The target is a HEPN domain protein from a bacterium of the unclassified Parcubacteria group, and the sequence shown may be just one domain of it. The binding site is mostly helical, with a few loop residues, and mixes greasy, aromatic and polar side chains.

Target sequence: MNPYQKQVDFFILEAKRHFKTAVSLYKGKHYDWSLFVGHLTLEKLLKAAVIVATNKPAPYIHNLQELAKRARLELSVQQIADLGEITTFNLAVRYEAEQYAFYKKCAAAYAKKWLRKIEKFKLWLEKNLSNP

Starting nanobody (VHH): EVQLVESGGGLVQPGGSLRLSCTTSTSIFNIFLLGWYRQAPGKQRELVASIGGVGGISYADSMKGRFTISRDNARNTVFLEMNNLTTEDTAVYYCNALTVDSGWNLYHYWGQGTQVTVSS

Structure prediction before any mutation:
């Protein structure tokens, strides 16, 4: 049994809650925040995957590609590239200039595309965590 | 912890108006999304209007043109002006805040709600 299983379970639950919030924010036309919260969905699942892979507490890391590497996940070239783009969604909480630029970038179509990609990743990670 | 206090609900006749207020215990610059939700008896809680930190006001389609969300940053207050009310607007109205801490933890805060009753 993993000594940090309670933290794994907590991250999986948080990820589910975050994704519902991201969808609600999208419906509310808050596209920048929808993508930020969507990316937190993947951060929580990847941290859970790192705990499962290492039997150690979750690392204090926000980069999704680095988390996936530490979780020893086998990702396609496209999945790696997608995690790189999704990591940039943290710009919503950066300095005002970067925050405003990200806000302007997040049109409805951009946000819809990336929210769908986040959902596909979420489902893939949840399946891997259920059937390690 | 963020505390939210709603006021301004009450009984009003159809066609009437009400102004709801929600005062926050922290600066609204520290809250990335403030919103009003409502829950009618037997229904799920639904978004009415929301206002973001750097941009964007959003309204549910059914409230479009009748309701106005605004904020007074100096007084840490968000408002909902409701006009041309109908019996279908009868609900408990809740203030909601979404915050993110320095560790990127997301928090939802809810007020206790204020009752709006539209009845002749």
């Amino acid at each position: 049994m993993n000594p940090y299983q309670k933290q794994v379970d907590f991250f999986i639950l948080e990820a589910k809650r975050h994704f519902k919030t991201a969808v609600s924010l999208y419906k509310g036309k808050h596209y920048d925040w929808s993508l930020f919260v969507g990316h937190l969905t993947l951060e929580k699942l990847l941290k859970a995957a790192v705990i499962v892979a290492t039997n150690k507490p979750a690392p204090y890391i926000h980069n999704l590609q680095e988390l996936a590497k530490r979780a020893r996940l086998e990702l396609s070239v496209q999945q790696i590239a997608d995690l790189g783009e999704i990591t940039t969604f943290n710009l919503a909480v950066r300095y005002e200039a970067e925050q405003y630029a990200f806000y302007k970038k997040c049109a409805a179509a951009y946000a819809k595309k990336w929210l769908r990609k986040i959902e596909k990743f979420k489902l893939w990670l949840e399946k891997n965590l259920s059937n390690p | 912890e963020v505390q939210l206090v709603e006021s301004g609900g009450g009984l009003v006749q159809p066609g009437g108006s009400l102004r709801l207020s929600c005062t926050t215990s922290t600066s609204i610059f520290n809250i990335f999304l403030l919103g009003w939700y409502r829950q009618a008896p037997g229904k799920q809680r639904e978004l009415v209007a929301s206002i973001g930190g750097v941009g964007g006001i959003s309204y549910a389609d059914s409230m479009k043109g009748r309701f106005t969300i605004s904020r007074d940053n100096a007084r840490n207050t968000v408002f909902l002006e409701m006009n041309n009310l109908t019996t279908e607007d009868t609900a408990v109205y809740y203030c909601n805040a979404l915050t993110v801490d320095s560790g990127w933890n997301l928090y939802h805060y809810w007020g206790q709600g204020t009752q709006v009753t539209v009845s002749s």

Residues are numbered sequentially along each chain, with no antibody numbering scheme, and every substitution is in the binder. Nothing here is measured: all structures and binding effects are computational predictions. Each mutant is made from, and compared with, the best design so far, initially the starting nanobody.

## Mutant 1: L98R, N105G

Problem: In CDR3, L98 rests on target L25 and N105 hydrogen-bonds to target K44. Do L98R and N105G bring a predicted gain in affinity?

Solution: No, predicted affinity falls sharply, and no reliable bound structure emerges. Putting a charge against a leucine and deleting a hydrogen-bonding side chain could each be costly.

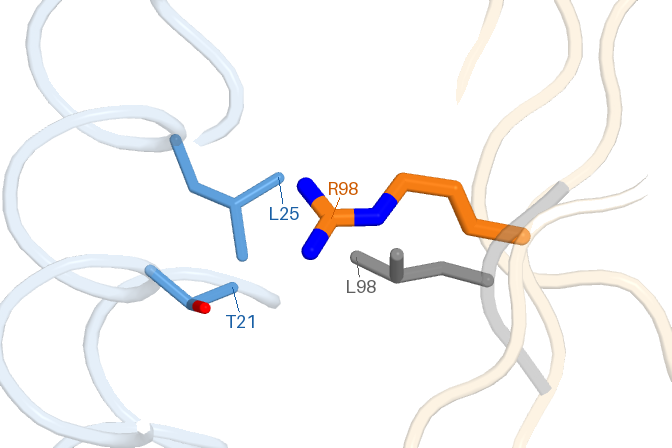
L98R near target T21 and L25, with the old side chain gray, the new one orange and target residues blue. Throughout, dashed lines are the polar contacts of just the one model drawn; the text goes by what most predictions agree on, which may be fewer bonds.

## Mutant 2: S50Y, I51N

Problem: In CDR2, S50 sits against target H30 and hydrogen-bonds to it, while I51 only grazes it. What would you expect from S50Y with I51N?

Solution: Expect much weaker binding. Y50 contacts target L25 and H30 but loses the hydrogen bond, and N51 makes no lasting contact. Binder L33 moves from H30 to L25, suggesting that tyrosine crowds this spot.

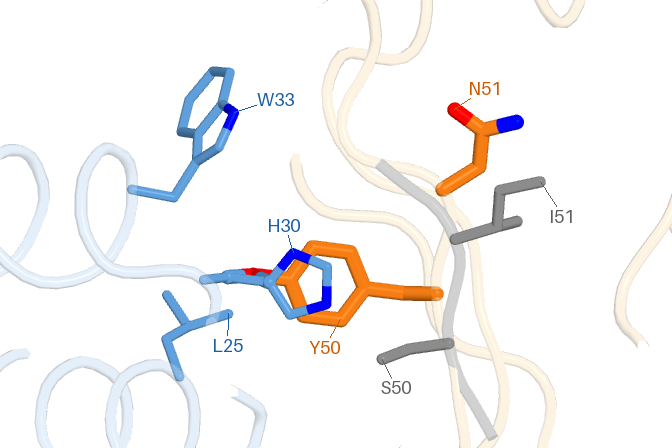
S50Y and I51N with target L25, H30 and W33.

## Mutant 3: F32I, H108Q

Problem: F32 in CDR1 lies against target W33, and H108 in CDR3 against target T21. Is the F32I/H108Q mutant predicted to bind more strongly or more weakly?

Solution: Neither, it is about on par and is not kept. I32 stays on W33 and adds a hydrogen bond through its backbone, while Q108 lets go of T21. The changes may cancel, or both may matter little.

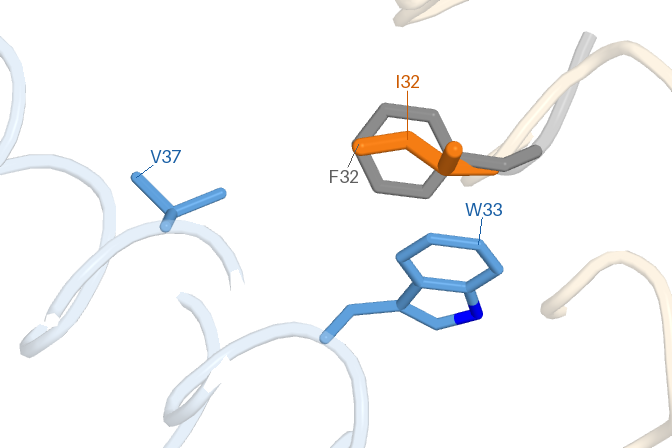
F32I beside target W33 and V37.

## Mutant 4: L33F, S58N, L106F

Problem: Binder L33 contacts target H30, S58 hydrogen-bonds to the backbone of target G28, and L106 meets target H18 and V37. Do L33F, S58N and L106F raise predicted affinity?

Solution: No, they reduce it. F33 adds target W33 and F106 trades H18 for target T21 and L25, but N58 loses the hydrogen bond. The binder settles differently, giving up contacts with target F36, H39 and Q99, perhaps to accommodate the larger side chains.

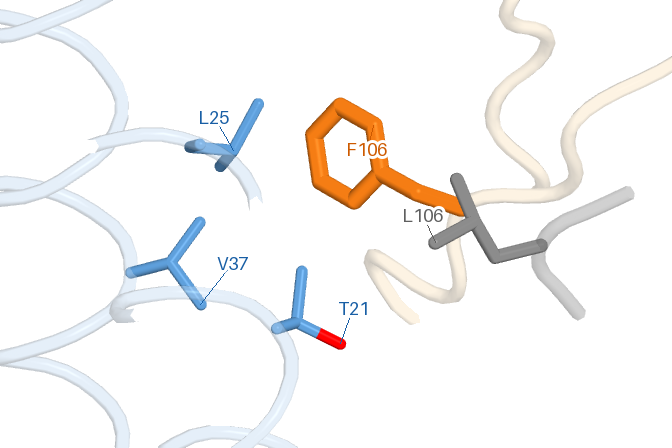
L106F with target T21, L25 and V37, the old binder overlaid on the new pose.

## Mutant 5: F32I, W104Y

Problem: Binder F32 touches target W33, and W104 in CDR3 nestles among target F36, H39, L40, H62, N90 and V93. What should F32I with W104Y do?

Solution: Expect roughly unchanged binding, so the starting design stays. Y104 loses F36, H39 and V93 but reaches target A92 and hydrogen-bonds to N90, while I32 adds F36. The pocket appears to tolerate another aromatic ring.

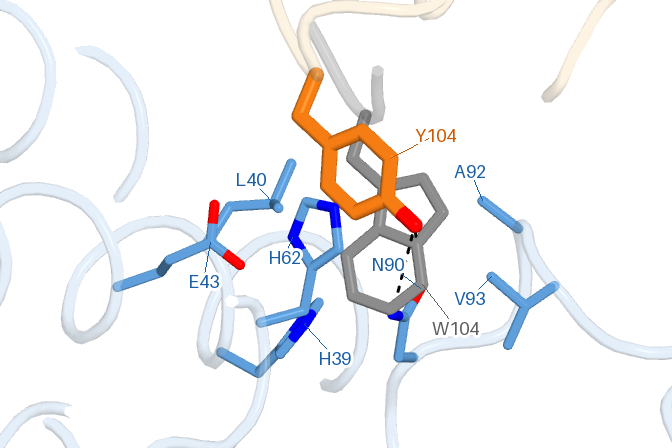
W104Y among target H39, L40, H62, N90, A92 and V93.

## Mutant 6: L98Q, S102E

Problem: Binder L98 leans on target L25, while S102 has no regular partner. Is the L98Q/S102E mutant a stronger or weaker binder in the prediction?

Solution: Weaker. Neither new side chain holds on to the target, and binder W104 exchanges target H39 for A92. Polar glutamine is probably a poor replacement for a leucine-to-leucine contact, though the new charge may contribute.

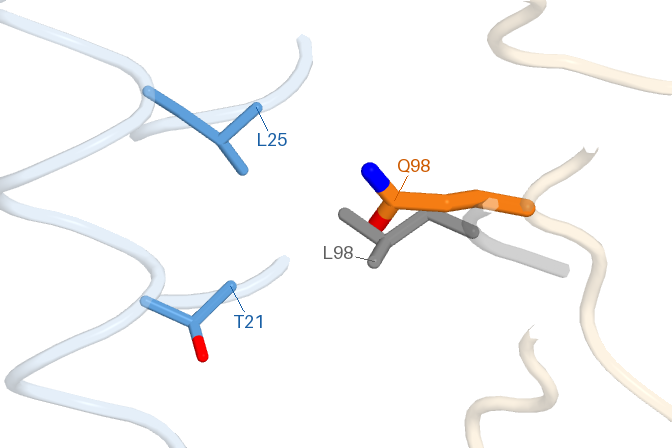
L98Q near target T21 and L25.

## Mutant 7: F32M, G52P, V54P

Problem: Binder F32 contacts target W33, G52 brushes target H30, and V54 rests on target Q99. Are F32M, G52P and V54P predicted to improve affinity?

Solution: No, predicted affinity drops. M32 reaches target W33 and F36, but P52 only skims W33 and P54 loses Q99. The binder repositions, picking up target Y100 and Y103 while its L33 leaves H30. Prolines restrict the backbone and may distort CDR2.

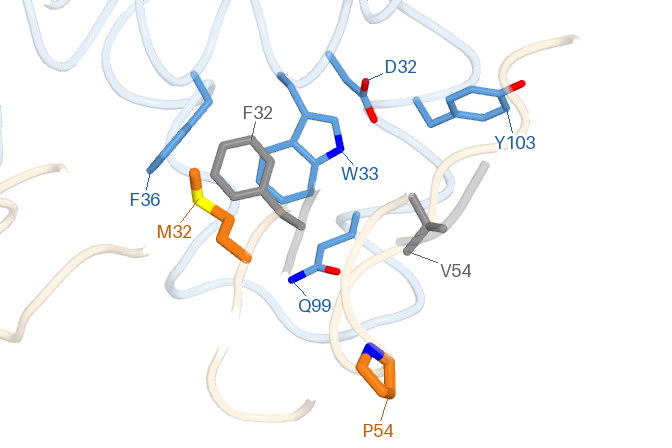
F32M and V54P with target D32, W33, F36, Q99 and Y103.

## Mutant 8: L33M, G52Y

Problem: Binder L33 sits against target H30, which G52 only just reaches. What would you expect from L33M with G52Y?

Solution: Expect far weaker binding, with no trustworthy model of the complex. A large ring may not fit where glycine was, though the methionine could also be responsible.

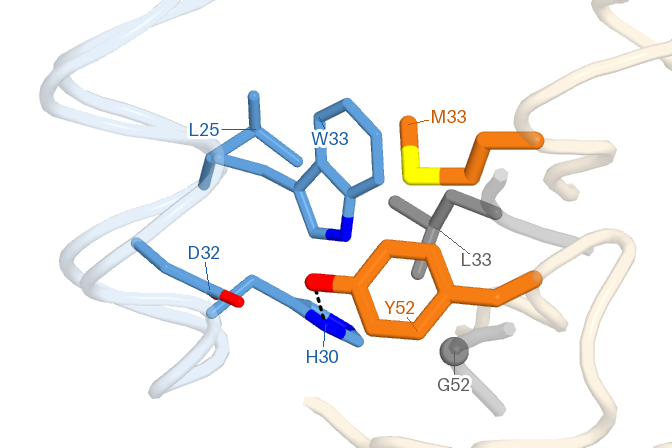
G52Y and L33M near target L25, H30, D32 and W33.

## Mutant 9: S50N, L98I

Problem: Binder S50 hydrogen-bonds to target H30, and L98 contacts target L25. Is the S50N/L98I mutant predicted to be stronger or weaker?

Solution: Much weaker. N50 keeps the bond to H30, and binder S58 even adds one, but I98 loses L25. Isoleucine branches closer to the backbone than leucine and may fall short. The contacts alone hardly explain so large a drop.

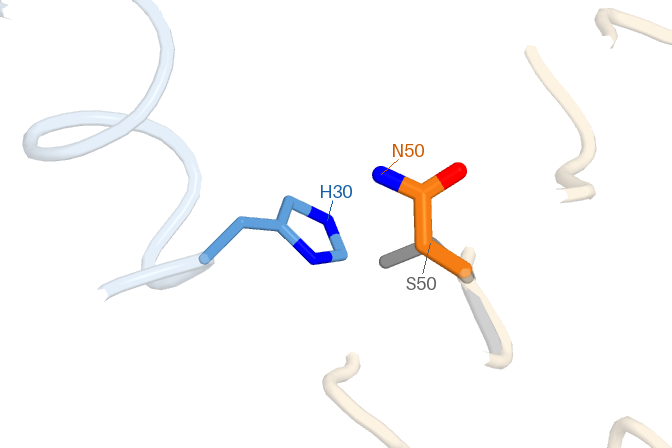
S50N beside target H30, the old binder overlaid on the new pose.

## Mutant 10: F32R, V54T

Problem: Binder F32 lies on target W33, and V54 on target Q99. Do F32R and V54T give a predicted affinity gain?

Solution: No, they give a loss. R32 keeps W33 and hydrogen-bonds to the backbone of target V93, T54 keeps Q99, and binder L106 slips off target H18. The cause is unclear, though partly burying arginine's charge could cost more than its bond repays.

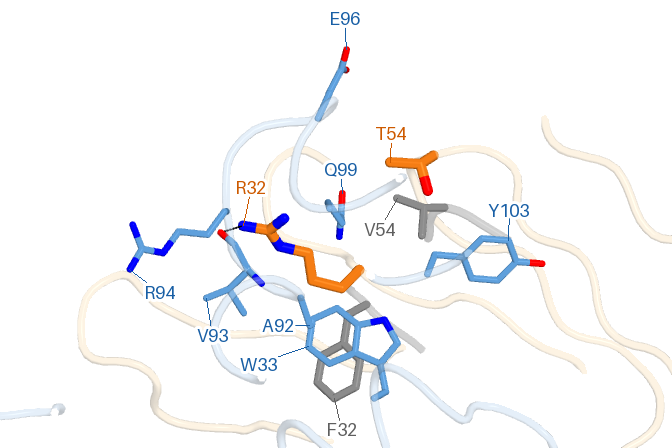
F32R and V54T with target W33, V93, R94, E96 and Q99.

## Mutant 11: L33V, V54P, L106M

Problem: Binder L33 touches target H30, V54 touches target Q99, and L106 touches target H18 and V37. What should L33V, V54P and L106M do together?

Solution: Expect much weaker binding. The prediction finds no convincing placement for the binder. Contacts in all three CDRs change at once, so no one substitution can be blamed.

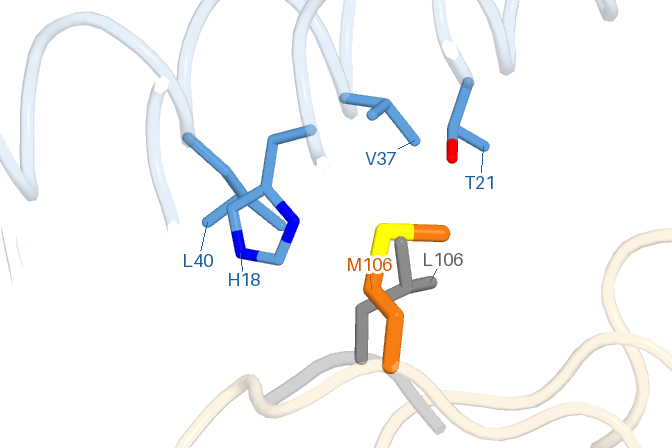
L106M near target H18, T21, V37 and L40.

## Mutant 12: G53S, W104F

Problem: Binder G53 has no stable contact, while W104 fills the pocket of target F36, H39, L40, H62, N90 and V93. Is the G53S/W104F mutant predicted to be stronger or weaker?

Solution: Stronger, and it becomes the best design so far. F104 keeps the pocket contacts and S53 hydrogen-bonds to target Q99. The backbone of binder G56 also bonds to target Y103, and binder L106 gains L40. The smaller ring may seat more easily, the serine may anchor CDR2, or both.

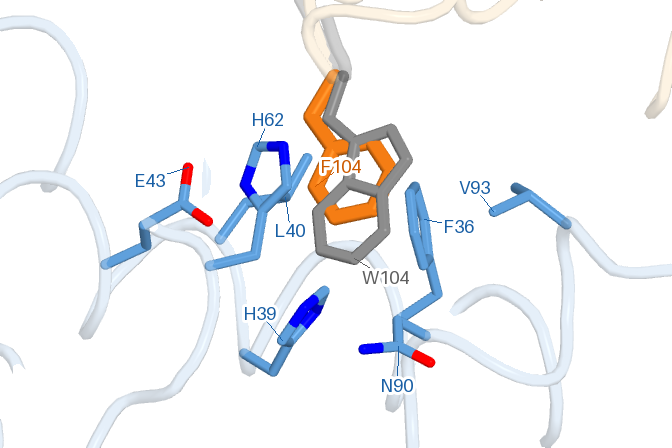
W104F among target F36, H39, L40, H62, N90 and V93.

## Mutant 13: S50G, L106S

Problem: Binder S50 hydrogen-bonds to target H30, and L106 now lies against target H18, V37 and L40. Do S50G and L106S increase predicted affinity?

Solution: No, it drops steeply, and the complex cannot be modelled with confidence. Glycine removes the bonding hydroxyl, and serine is probably too small and polar for a largely greasy patch.

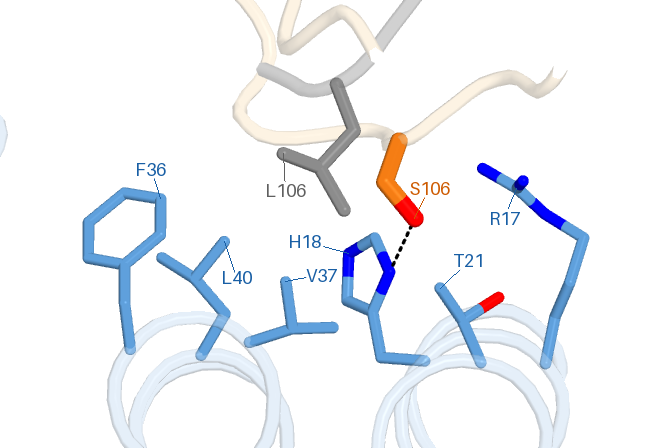
L106S near target H18, T21, F36, V37 and L40.

## Mutant 14: F32I, G56S

Problem: Binder F32 rests on target W33, and the backbone of G56 hydrogen-bonds to target Y103. What would you expect from F32I with G56S?

Solution: Expect stronger binding, and both substitutions carry forward. I32 contacts W33 and bonds to it through its backbone. S56 leans on and hydrogen-bonds to target H30, which binder S58 stops touching. Earlier F32I mutants were neutral, which points toward S56, although their other substitutions prevent a clean comparison.

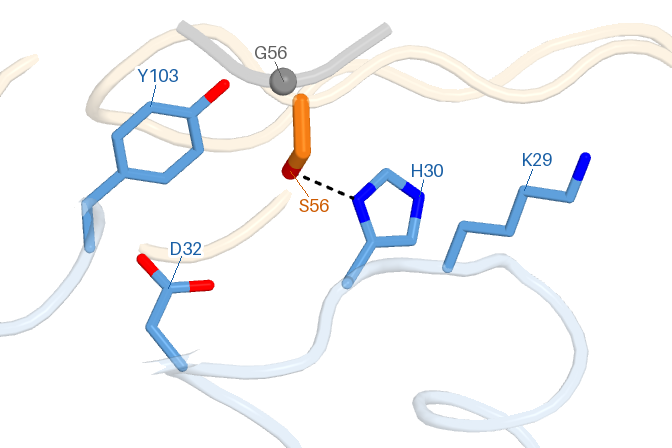
G56S with target K29, H30, D32 and Y103.

## Mutant 15: F29S, L34T, V54S

Problem: In CDR1, F29 grazes target E96 and L34 has no persistent contact. Binder V54 now touches target Q99, Y100 and Y103. Is the F29S/L34T/V54S mutant predicted to be stronger or weaker?

Solution: Stronger, making it the best design so far. S54 hydrogen-bonds to target D32 and Q99 while staying against Y103. A small hydroxyl plausibly suits these polar partners better than valine does. S29 and T34 make no lasting contact but could act indirectly.

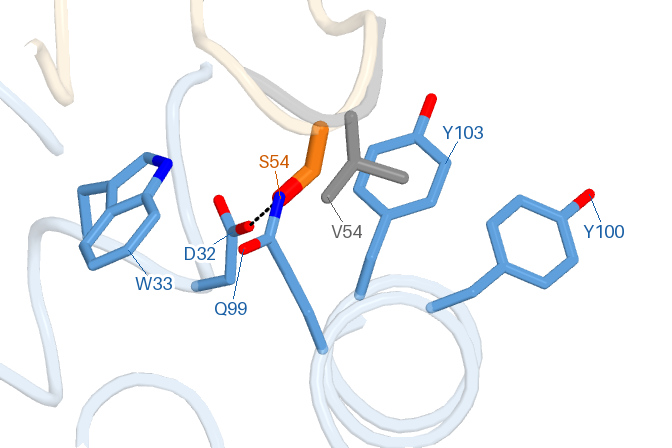
V54S among target D32, W33, Q99, Y100 and Y103.

## Mutant 16: S54V, S56G

Problem: Binder S54 hydrogen-bonds to target D32 and Q99, and S56 to target H30. Does restoring the original residues with S54V and S56G improve predicted affinity?

Solution: No, it reduces it. V54 still touches target Q99 and Y103, and G56 faintly meets H30 and Y103, but the serines' hydrogen bonds are gone. This supports their value as a pair without separating their contributions.

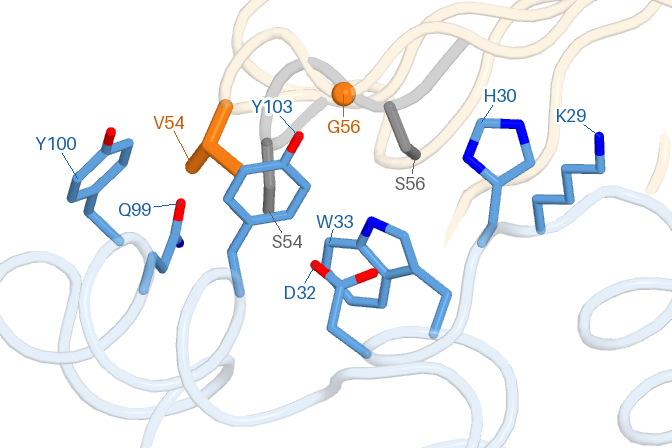
S54V and S56G with target H30, D32, Q99 and Y103.

## Mutant 17: I57L, F104P

Problem: Binder I57 brushes target H30, while F104 occupies its pocket and now also reaches target R94. What should I57L with F104P do?

Solution: Expect weaker binding. L57 remains marginal, and P104 retains only target L40. Proline probably leaves empty much of the space that an aromatic ring fills.

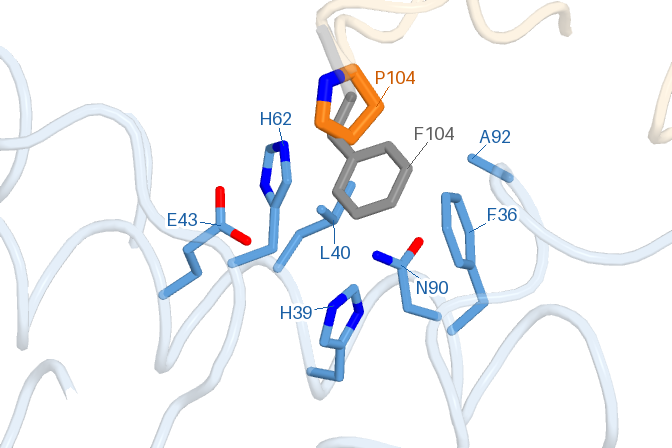
F104P among target F36, H39, L40, H62 and N90.

## Mutant 18: L33F, S54N

Problem: Binder L33 now contacts target L25 and H30, and S54 bonds to target D32 and Q99. Is the L33F/S54N mutant predicted to be stronger or weaker?

Solution: Weaker. F33 keeps both partners, and N54 bonds to D32 but no longer to Q99. Binder S56 loses its close fit against H30, F104 leaves target R94, and L106 leaves target L40. Either larger side chain may nudge the interface out of place.

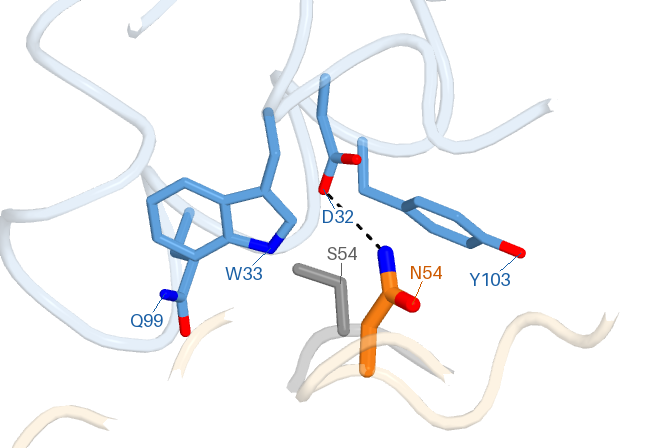
S54N with target D32, W33, Q99 and Y103.

## What this target wants

The best design overall is mutant 15, predicted to bind far better than the starting nanobody, with a confidently modelled interface. It carries F29S, F32I, L34T, G53S, V54S, G56S and W104F.

Final sequence: EVQLVESGGGLVQPGGSLRLSCTTSTSISNIILTGWYRQAPGKQRELVASIGSSGSISYADSMKGRFTISRDNARNTVFLEMNNLTTEDTAVYYCNALTVDSGFNLYHYWGQGTQVTVSS

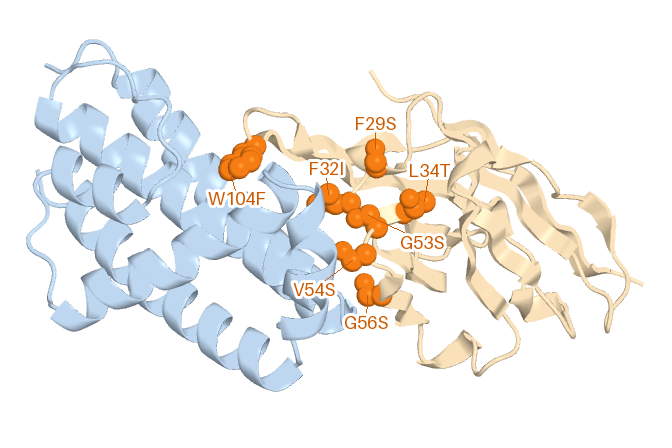
The final complex, with the target pale blue, the binder pale orange and side chains that differ from the start as orange spheres.

In CDR3, the predictions favor hydrophobic side chains of the right shape. Binder position 104 suits an aromatic ring, with phenylalanine in the best design, for the pocket around target F36, H39, L40 and H62. Binder L98 covers target L25, V100 meets target F36 and V93, and L106 meets target H18, V37 and L40. In CDR1, I32 lies against target W33, and L33 against target L25 and H30.

In CDR2, they favor small hydrogen-bonding side chains. Binder S50 and S56 bond to target H30, S54 to target D32 and Q99, and S58 to the backbone of target G28. Binder S53 ends up bonding to target W33.

The predictions argue against proline at binder positions 52, 54 and 104, bulky rings at 33, 50 and 52, and polar side chains at 98 and 106. Every mutant that replaces L33, S50, L98 or L106 is predicted to bind more weakly, even when the replacement is chemically similar. Since substitutions always come in groups here, these preferences remain inferences about each position.